# Reading an antibody interface on a putative pterin-4-alpha-carbinolamine dehydratase

The target is a putative pterin-4-alpha-carbinolamine dehydratase from an Actinomycetota bacterium; the sequence used may be one domain of it. Enzymes of this family are best known for helping to recycle a pterin cofactor. The binder is an antibody Fv, made of a heavy-chain domain (VH) and a light-chain domain (VL).

Target sequence: MRYTPLDDEAARALPQLADWNIGDGSISREFQLRSFAVIADFVRDVISASDRLDHHPDIDIRYPNRVFIRVTTHAVGGLSTHDVELATEIDSISRRV

Starting antibody, VH and VL: VH: EVQLQESGPGLVQPSQSLSITCTVSGFSLQDYSVHWVRQSPGKGLEWLGVIYSKGGARYNAAFISRLSISKDNSKSQVFFKMNSLQTNDTAIYFCVRYDYGRVPEAYWGQGTLVTVSA VL: DVLMTQTPLSLPVSLGDQASISCRSSQTLFESLLLIFLEWYLQKPGQSPKLLIYKASNRASGVPDRFSGSGSGTDFTLKISRVEAADLGVYYCFQSLFLPRTFGGGTKLEIK

A model of the two together, with the target as the first chain:
């Protein structure tokens, strides 16, 4: 099976998701960036990583400097290891911008 | 002191529904998830599902069409309901509090035997 | 579902013997150096399962040091250095990372 569902409790124990909110079969995080303009760089890199990993988040851009990201795996009705992989990459991107 | 206790019907006829109540003490259902596991002769231990502290439930896909788990936080009770029982559903049913802290712990109820027989 | 395969199914021993039980998962139970979602339980007749080992290698409270767990990825081992009568029963490995959570088929540790 390409997607294996994760237990929400197990996901909460993963150090990779320490800064993410976990519930209702999804993970989410709000990023507060230096400026509105930096959002463009952040979102571009997130989209690029999402395409490379073939796994895509919901991205919500909020003035003046916030980006809310939600990740889930619809095929399993919840979380999978692909959500963890994407979340890890997004966190890495956020540290570079 | 953490305790869980299952209360079930003992004997169920084929095609009927099973209802088990897990009464907990020593902790709040608002703070901890409760899992359901059964043990049958020959099949061993099977995880059936969980109700999370925040109220969402997840089920083993093999049972999802006929299993419902709910709770009443104020009564310290978790409710397990499974429809359309067959003889191979004969098992000991447990509720379990499973802690994910720095040192994981598992608190099992005593189990309640459910026999499905004509 | 993540399949947990235990071997052997039955393990006859003499008291004082060393015992070794194997568990293999059909998927890795996480690759973090700090988190492995593999546990071992012992169930004695008429009792609920009791946690022995968590995170593949850490002994639960009150578990004697003659029990040791090891492994990572998909291959895990439980060892008992000197079997005592109190150790007899059925041992289960268990993964708690993936839904459904799954148990191994059990290994009955019994006297020859």
């Amino acid at each position: 099976m390409r997607y294996t569902p994760l237990d929400d409790e197990a996901a909460r124990a993963l150090p990779q998701l320490a800064d993410w909110n976990i519930g209702d079969g999804s993970i989410s995080r709000e990023f507060q960036l230096r400026s509105f303009a930096v959002i463009a760089d952040f979102v571009r890199d997130v989209i690029s990583a999402s395409d490379r990993l073939d796994h895509h988040p919901d991205i919500d851009i909020r003035y003046p400097n916030r980006v809310f990201i939600r990740v889930t795996t619809h095929a399993v009705g919840g979380l999978s290891t692909h959500d963890v992989e994407l979340a890890t990459e997004i966190d890495s991107i956020s540290r570079r911008v | 002191e953490v305790q869980l206790q299952e209360s079930g019907p003992g004997l169920v006829q084929p095609s009927q529904s099973l209802s088990i109540t897990c009464t907990v003490s020593g902790f709040s259902l608002q703070d901890y998830s409760v899992h359901w596991v059964r043990q049958s002769p020959g099949k061993g231990l099977e995880w059936l599902g969980v109700i999370y502290s925040k109220g969402g439930a997840r089920y083993n896909a093999a049972f999802i069409s006929r299993l419902s788990i709910s709770k009443d936080n104020s009564k310290s009770q978790v409710f397990f309901k499974m429809n359309s029982l067959q003889t191979n559903d004969t098992a000991i049913y447990f509720c379990v509090r499973y802690d994910y802290g720095r040192v994981p712990e598992a608190y099992w109820g005593q189990g309640t035997l459910v026999t499905v027989s004509a | 579902d993540v399949l947990m395969t235990q071997t052997p199914l039955s393990l006859p021993v003499s008291l004082g013997d060393q015992a070794s039980i194997s568990c293999r998962s059909s998927q890795t139970l996480f690759e973090s150096l700090l988190l492995i979602f593999l546990e071992w339980y012992l169930q004695k007749p008429g009792q609920s399962p009791k946690l022995l080992i968590y995170k593949a290698s850490n002994r639960a409270s009150g578990v004697p040091d003659r029990f040791s767990g090891s492994g990572s990825g998909t291959d895990f081992t439980l060892k008992i250095s000197r079997v005592e009568a109190a150790d007899l029963g059925v041992y289960y490995c268990f993964q708690s990372l993936f839904l459904p959570r799954t148990f191994g088929g059990g290994t009955k540790l019994e006297i020859k």

Residues are numbered sequentially along each chain, not by an antibody numbering scheme.

## The site and the starting antibody

The target's site mixes two kinds of surface. One is acidic, with Asp7, Asp8 and Glu9 close together and Asp24 further along the chain. The other is greasy, with Leu6, Ala10, Ala13, Leu14 and Val84 among its members. Loops supply Thr4 to Asp7 and Leu14 to Gln16, while helices supply Asp8 to Ala13 and the stretch around Thr81 and Val84.

In the starting model, VH faced the acidic side. Ser33 and His35 hydrogen-bonded to target Glu9, Tyr52 lay against Asp8 and Glu9, and Arg58 formed a salt bridge with Asp8. VL covered the greasy side, with Phe37 against Ala10, Ala13 and Leu14, and Phe98 against Thr4, Leu6 and Thr81.

Every structure here was computed, and each change in binding reflects how a structure prediction model rated that variant's interface, not a laboratory measurement.

## CDR-H2 and CDR-L1 at the edge of the site

The first variant combined VH K54D with VL L33Y, and was predicted to bind about as well as the starting design, which stayed the current lead. Neither original residue had a steady contact with the target. Afterwards, VH Asp54 only grazed target Arg12, and VL Tyr33 still had no steady partner. Opposite charges can attract, but so faint a touch would be expected to add little.

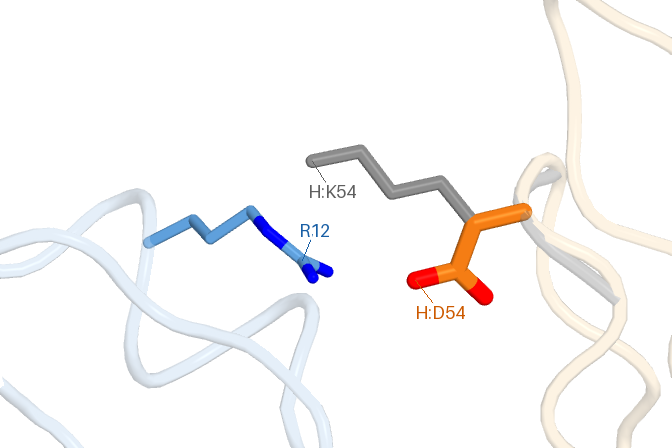
VH K54D near target Arg12, with the old side chain in gray, the new one in orange and the target's residue in blue. Here and below, any dashes link polar atoms that lie close in one sampled model; a bond that most other predictions lack is treated as absent in the text.

Next came two changes in CDR-L1, VL S32G and L35R. Together they were predicted to improve binding, and both were carried forward in a new current lead. Ser32 had only brushed target Pro15 and Gln16; Gly32 formed a hydrogen bond to Gln16 through its own backbone. Leu35 had rested on Leu14, whereas Arg35 lay against Ala13, and the neighboring VL Leu33 now covered Leu14. The cost was the salt bridge between VH Arg58 and target Asp8. The loop's broader set of contacts may explain the gain, though the two changes were never separated.

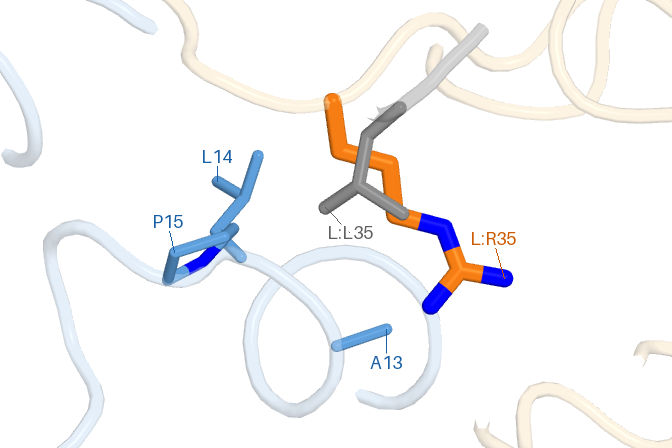
VL L35R beside target residues Ala13, Leu14 and Pro15.

## CDR-H3 and its partners in CDR-L1 and CDR-H2

VH Y98T was then paired with VL F30M, and the variant was predicted to bind far worse, so the current lead stood. Tyr98 and Phe30 had no steady target contact listed for them at this point, and the variant's own placement was too uncertain to read new ones. The contacts therefore don't explain the size of the drop.

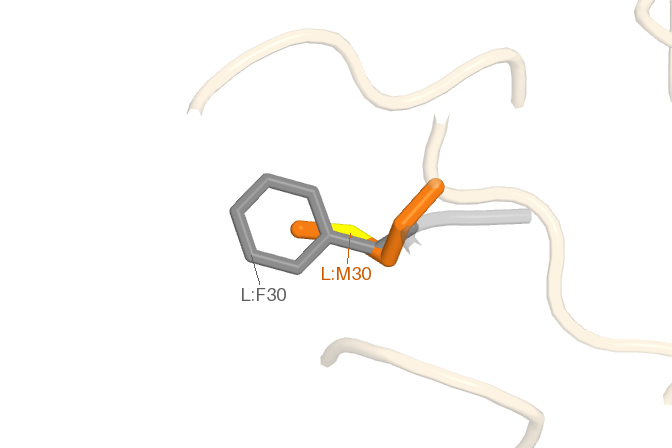
VL F30M laid onto the earlier design's pose, with no target residue close enough to be drawn.

VH V103Y joined VL F37L in the next variant, which was also predicted to bind far worse and was dropped. Val103 had no steady contact to lose. Phe37 did: it sat against target Ala10, Ala13 and Leu14. Leucine is greasy too, but it lacks the aromatic ring, which may matter on this surface. The new pose was uncertain, and the share due to each change is unknown.

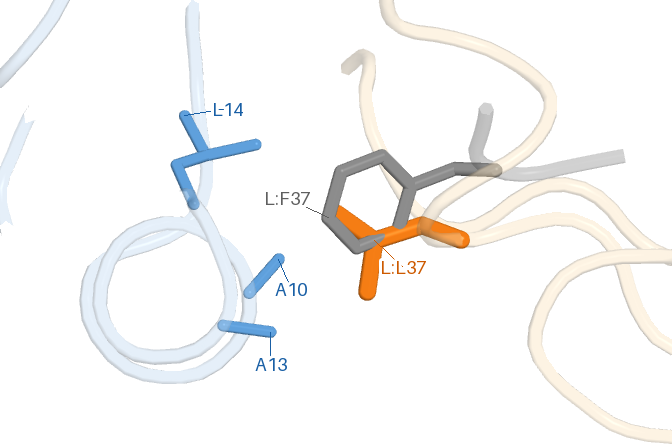
VL F37L near target residues Ala10, Ala13 and Leu14.

VH Y98T returned, this time with VL L33Y, and binding was predicted to be worse than the current lead's. Leu33 had been covering target Leu14 and Gln16 since the lead changed. What Tyr33 did instead can't be said, because the model didn't settle on a trustworthy arrangement, and Tyr98 again offered no contact that would account for the loss.

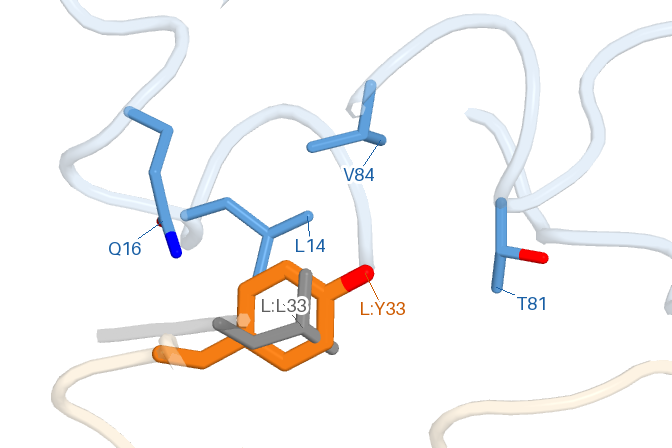
VL L33Y near target residues Leu14, Gln16, Thr81 and Val84.

With VH K54D and Y98T together, the variant was predicted to bind far worse, and the lead was kept. Neither original side chain held the target steadily, so the contacts leave this result unexplained. K54D had made little difference beside another partner in the starting design, but that doesn't prove it harmless here.

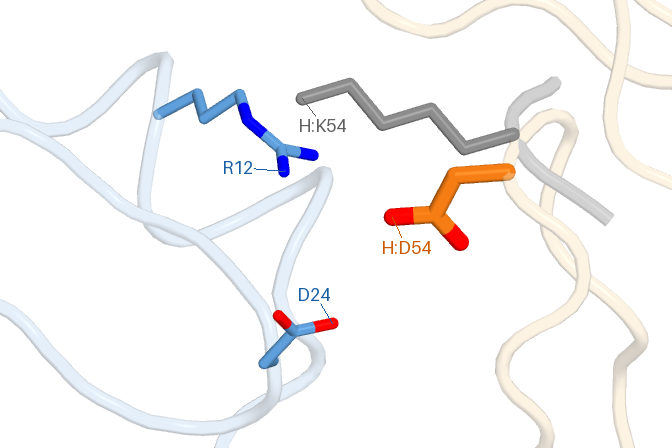
VH K54D near target residues Arg12 and Asp24.

## CDR-H1, CDR-H2 and the CDR-L1 loop

VH S33F and VL G32E came next, and this variant was predicted to bind far worse than the current lead. Ser33 had hydrogen-bonded to target Glu9, and Gly32 to Gln16 through its backbone. Phenylalanine's side chain can't form the hydrogen bond that serine's can, which may be part of the trouble. Glu32 also brought a negative charge to an acidic neighborhood, but with no reliable pose the two effects can't be told apart.

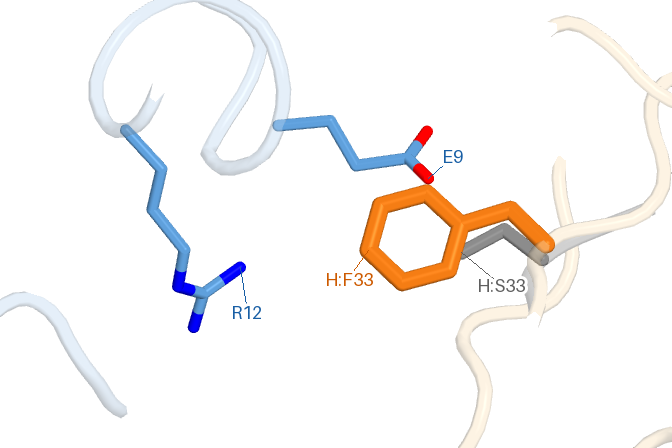
VH S33F laid onto the earlier design's pose, near target residues Glu9 and Arg12.

VH A57K with VL F37L was predicted to impair binding, and neither change was kept. Here the model was clear enough to compare. Lys57, like Ala57, had no steady contact. Leu37 kept only Ala10 of the three residues that Phe37 had covered, and the hydrogen bond from VL Gln27 to target Thr4 was gone. VL Phe30 gained a contact with Thr81. The smaller side chain at position 37 probably left part of the greasy patch uncovered.

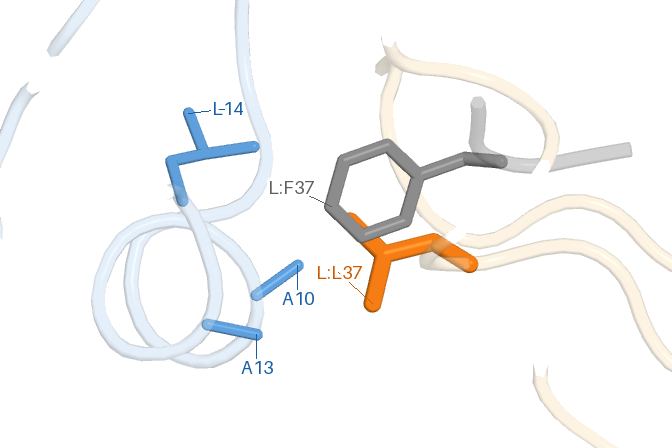
VL F37L in a second pairing, near target residues Ala10, Ala13 and Leu14.

## CDR-L3, CDR-L1 and the VH tyrosine at position 52

The pair VL R35E and F98L was predicted to bind far worse, leaving the lead unchanged. Arg35 had lain against target Ala13, and Phe98 against Thr4 and Leu6. Replacing a positive charge with a negative one is likely to suit an acidic target poorly. The phenylalanine was lost at the same time, however, and the resulting pose was unreliable.

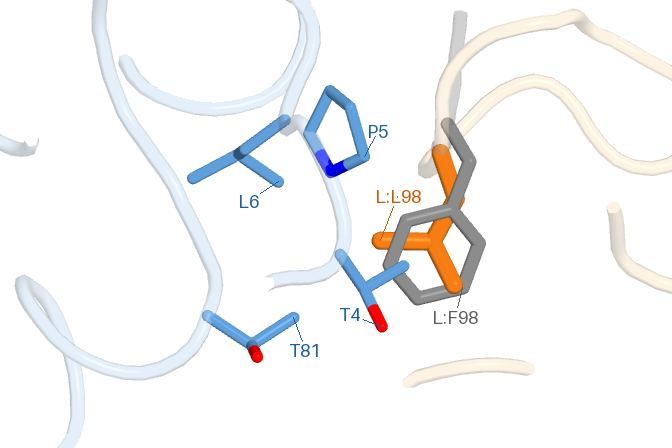
VL F98L near target residues Thr4, Pro5, Leu6 and Thr81.

VH Y52N and VL L34T formed the following variant, predicted to bind far worse and set aside. Tyr52 had rested on target Glu9, and Leu34 on Pro15 and Gln16. Both replacements are smaller and lack the original's aromatic or greasy bulk, a plausible reason for the loss, although no dependable new contacts could be read.

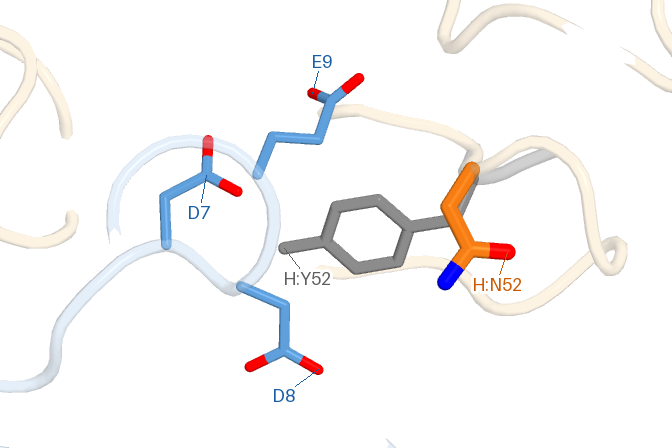
VH Y52N laid onto the earlier design's pose, near target residues Asp7, Asp8 and Glu9.

VL L34M and F98T were tried together, and binding was again predicted to be far worse. Methionine at 34 stays greasy, while threonine at 98 is smaller and more polar than the phenylalanine that had covered target Thr4 and Leu6. That second swap looks the harsher on chemistry, but the uncertain model can't confirm it. The lead remained in place.

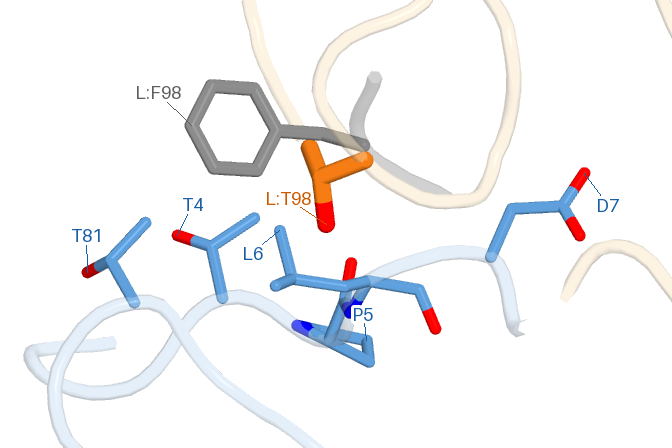
VL F98T laid onto the earlier design's pose, near target residues Thr4, Pro5, Leu6, Asp7 and Thr81.

VL Q27Y accompanied a second trial of L34T, and the variant was predicted to bind far worse than the lead. Gln27 had hydrogen-bonded to target Thr4, and Leu34 had covered Pro15 and Gln16. Threonine offers less greasy surface than leucine, which may have weakened that edge; Tyr27's effect stays hidden behind a doubtful pose.

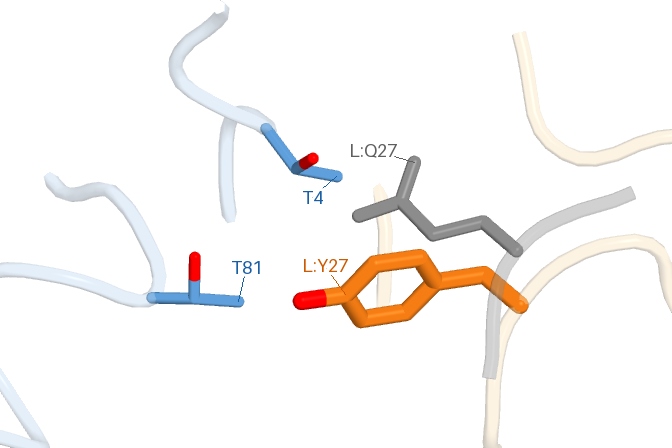
VL Q27Y near target residues Thr4 and Thr81.

VL L33Y and F37L, both in CDR-L1, were predicted to impair binding severely, and neither was carried forward. Leu33 had touched target Leu14 and Gln16, and Phe37 had covered Ala10, Ala13 and Leu14. Losing the ring at 37 is again a reasonable suspect, but no firm new arrangement emerged to test it.

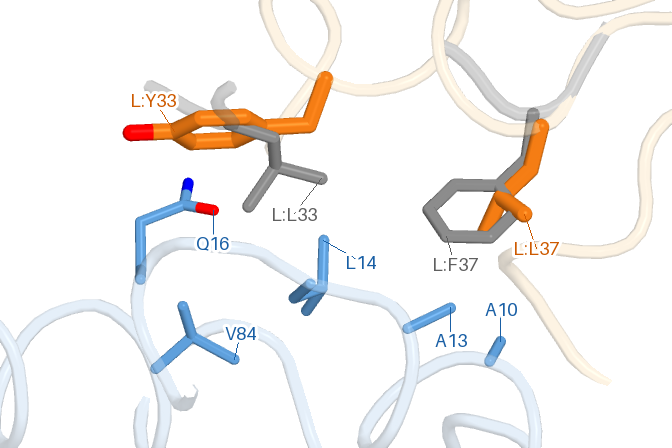
VL L33Y and F37L laid onto the earlier design's pose, near target residues Ala10, Ala13, Leu14, Gln16 and Val84.

VH Y52H was combined with VL F37M, and the variant was predicted to bind far worse. Tyr52 had lain against target Glu9. Methionine, though greasy and fairly long, has no aromatic ring to replace Phe37's, which may have counted against it. Both positions changed and the pose was unclear, so the blame can't be divided. The lead still stood.

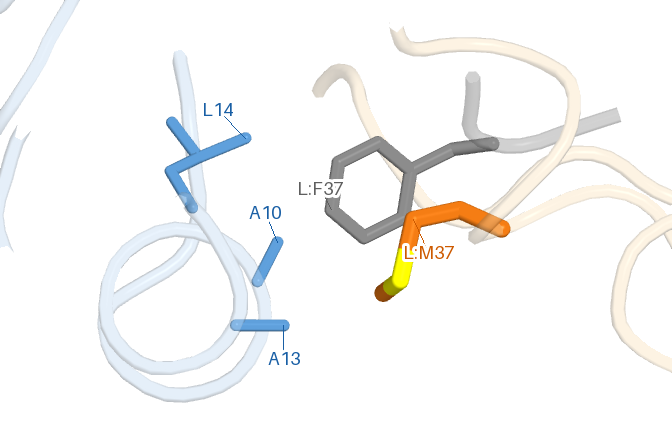
VL F37M near target residues Ala10, Ala13 and Leu14.

## CDR-L1 and CDR-L3 side by side

VL L33Y was next paired with S96G, and this variant was predicted to bind far better, becoming the current lead with both changes carried forward. Tyr33 kept Leu33's contacts with target Leu14 and Gln16 and added Pro15. Gly96 made only glancing contact with Asp7 and Ala10, where Ser96 had grazed Ala10 alone.

Over on VH, Tyr52 gained a hydrogen bond to the backbone of Asp8, and Arg58 gained one to the backbone of Leu6 along with a salt bridge to Asp8. Hydrogen bonds from VH His35 to Glu9 and VL Gln27 to Thr4 were lost, as was a salt bridge from VL Arg101 to Glu9. The restored charge pairing at Arg58 may help explain the gain, but neither change was isolated.

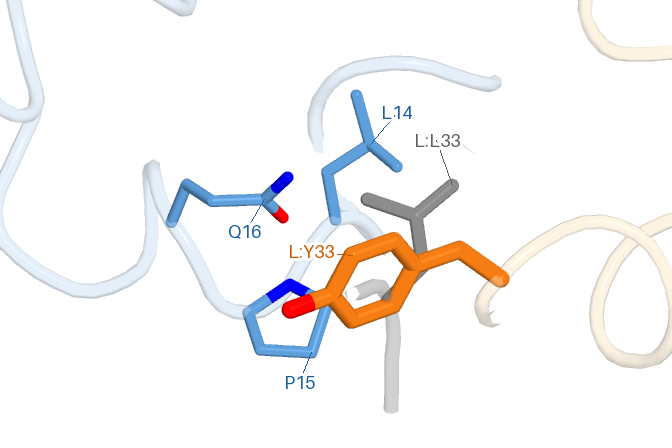
VL L33Y with the old binder laid onto the new pose, near target residues Leu14, Pro15 and Gln16.

VL F30L and F37A followed, and were predicted to bind worse than this new lead. Leu30 touched target Leu6 and Thr81, where Phe30 had covered Thr81 and Val84. Ala37 merely grazed Ala10. VL Ile36 picked up Ala13 and Leu14, and VL Leu97 reached Ala10, but VH Tyr52 lost its hydrogen bond to the backbone of Asp8. Alanine is probably too small to do Phe37's job, even with neighbors partly filling in.

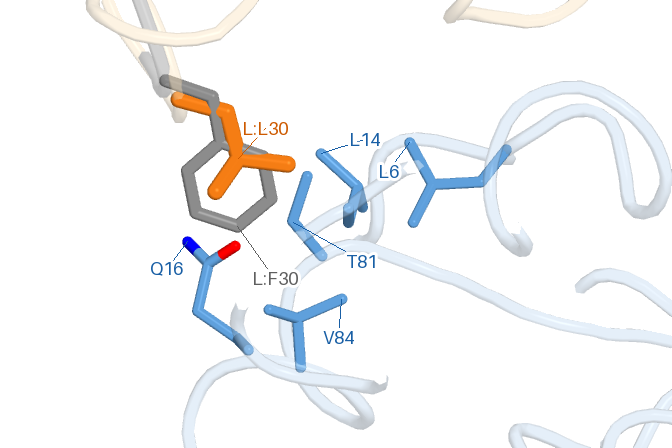
VL F30L near target residues Leu6, Leu14, Gln16, Thr81 and Val84.

The best design overall was therefore the one with VL S32G, L33Y, L35R and S96G, and VH unchanged. It was predicted to bind far better than the starting antibody, with a confidently modelled interface.

Final antibody, VH and VL: VH: EVQLQESGPGLVQPSQSLSITCTVSGFSLQDYSVHWVRQSPGKGLEWLGVIYSKGGARYNAAFISRLSISKDNSKSQVFFKMNSLQTNDTAIYFCVRYDYGRVPEAYWGQGTLVTVSA VL: DVLMTQTPLSLPVSLGDQASISCRSSQTLFEGYLRIFLEWYLQKPGQSPKLLIYKASNRASGVPDRFSGSGSGTDFTLKISRVEAADLGVYYCFQGLFLPRTFGGGTKLEIK

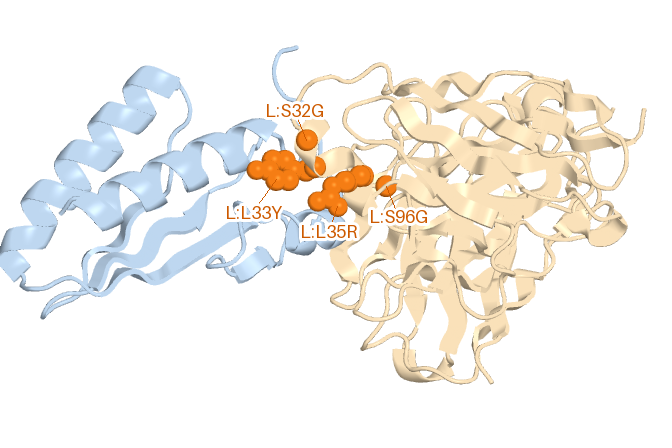
The whole final complex, with the target in pale blue, the binder in pale orange and the side chains that differ from the start as orange spheres.

## What this target wants from a binder

The predictions favor an aromatic, greasy VL surface beside a polar, partly positive VH surface. VL Phe37 is the most consistent case: leucine, methionine and alanine all accompanied predicted losses, across five variants. Each had a second change, so the evidence is repeated rather than clean. A large aromatic side chain facing Ala10, Ala13 and Leu14 is the safest choice. Phe98, over Thr4 and Leu6, points the same way, with leucine and threonine both in poor variants. Leu34 is best left greasy and unchanged for now.

At VL position 33, tyrosine depended on its setting. It appeared in a neutral variant, two poorer ones and the best one, so it is worth having alongside Gly96 but isn't a proven gain by itself. Gly32 and Arg35 arrived together in an improved design, and their variants with glutamate at either position fared far worse, which fits a preference against added negative charge here.

On VH, the predictions favor keeping Ser33 for Glu9, Tyr52 for the acidic stretch from Asp7 to Glu9, and a positively charged Arg58 for Asp8. Tyr98 deserves caution too: threonine there accompanied a loss in all three variants that carried it, for reasons the contacts don't show. The main things to avoid are trimming the aromatic side chains that cover the greasy patch, and placing negative charge against the target's acidic face.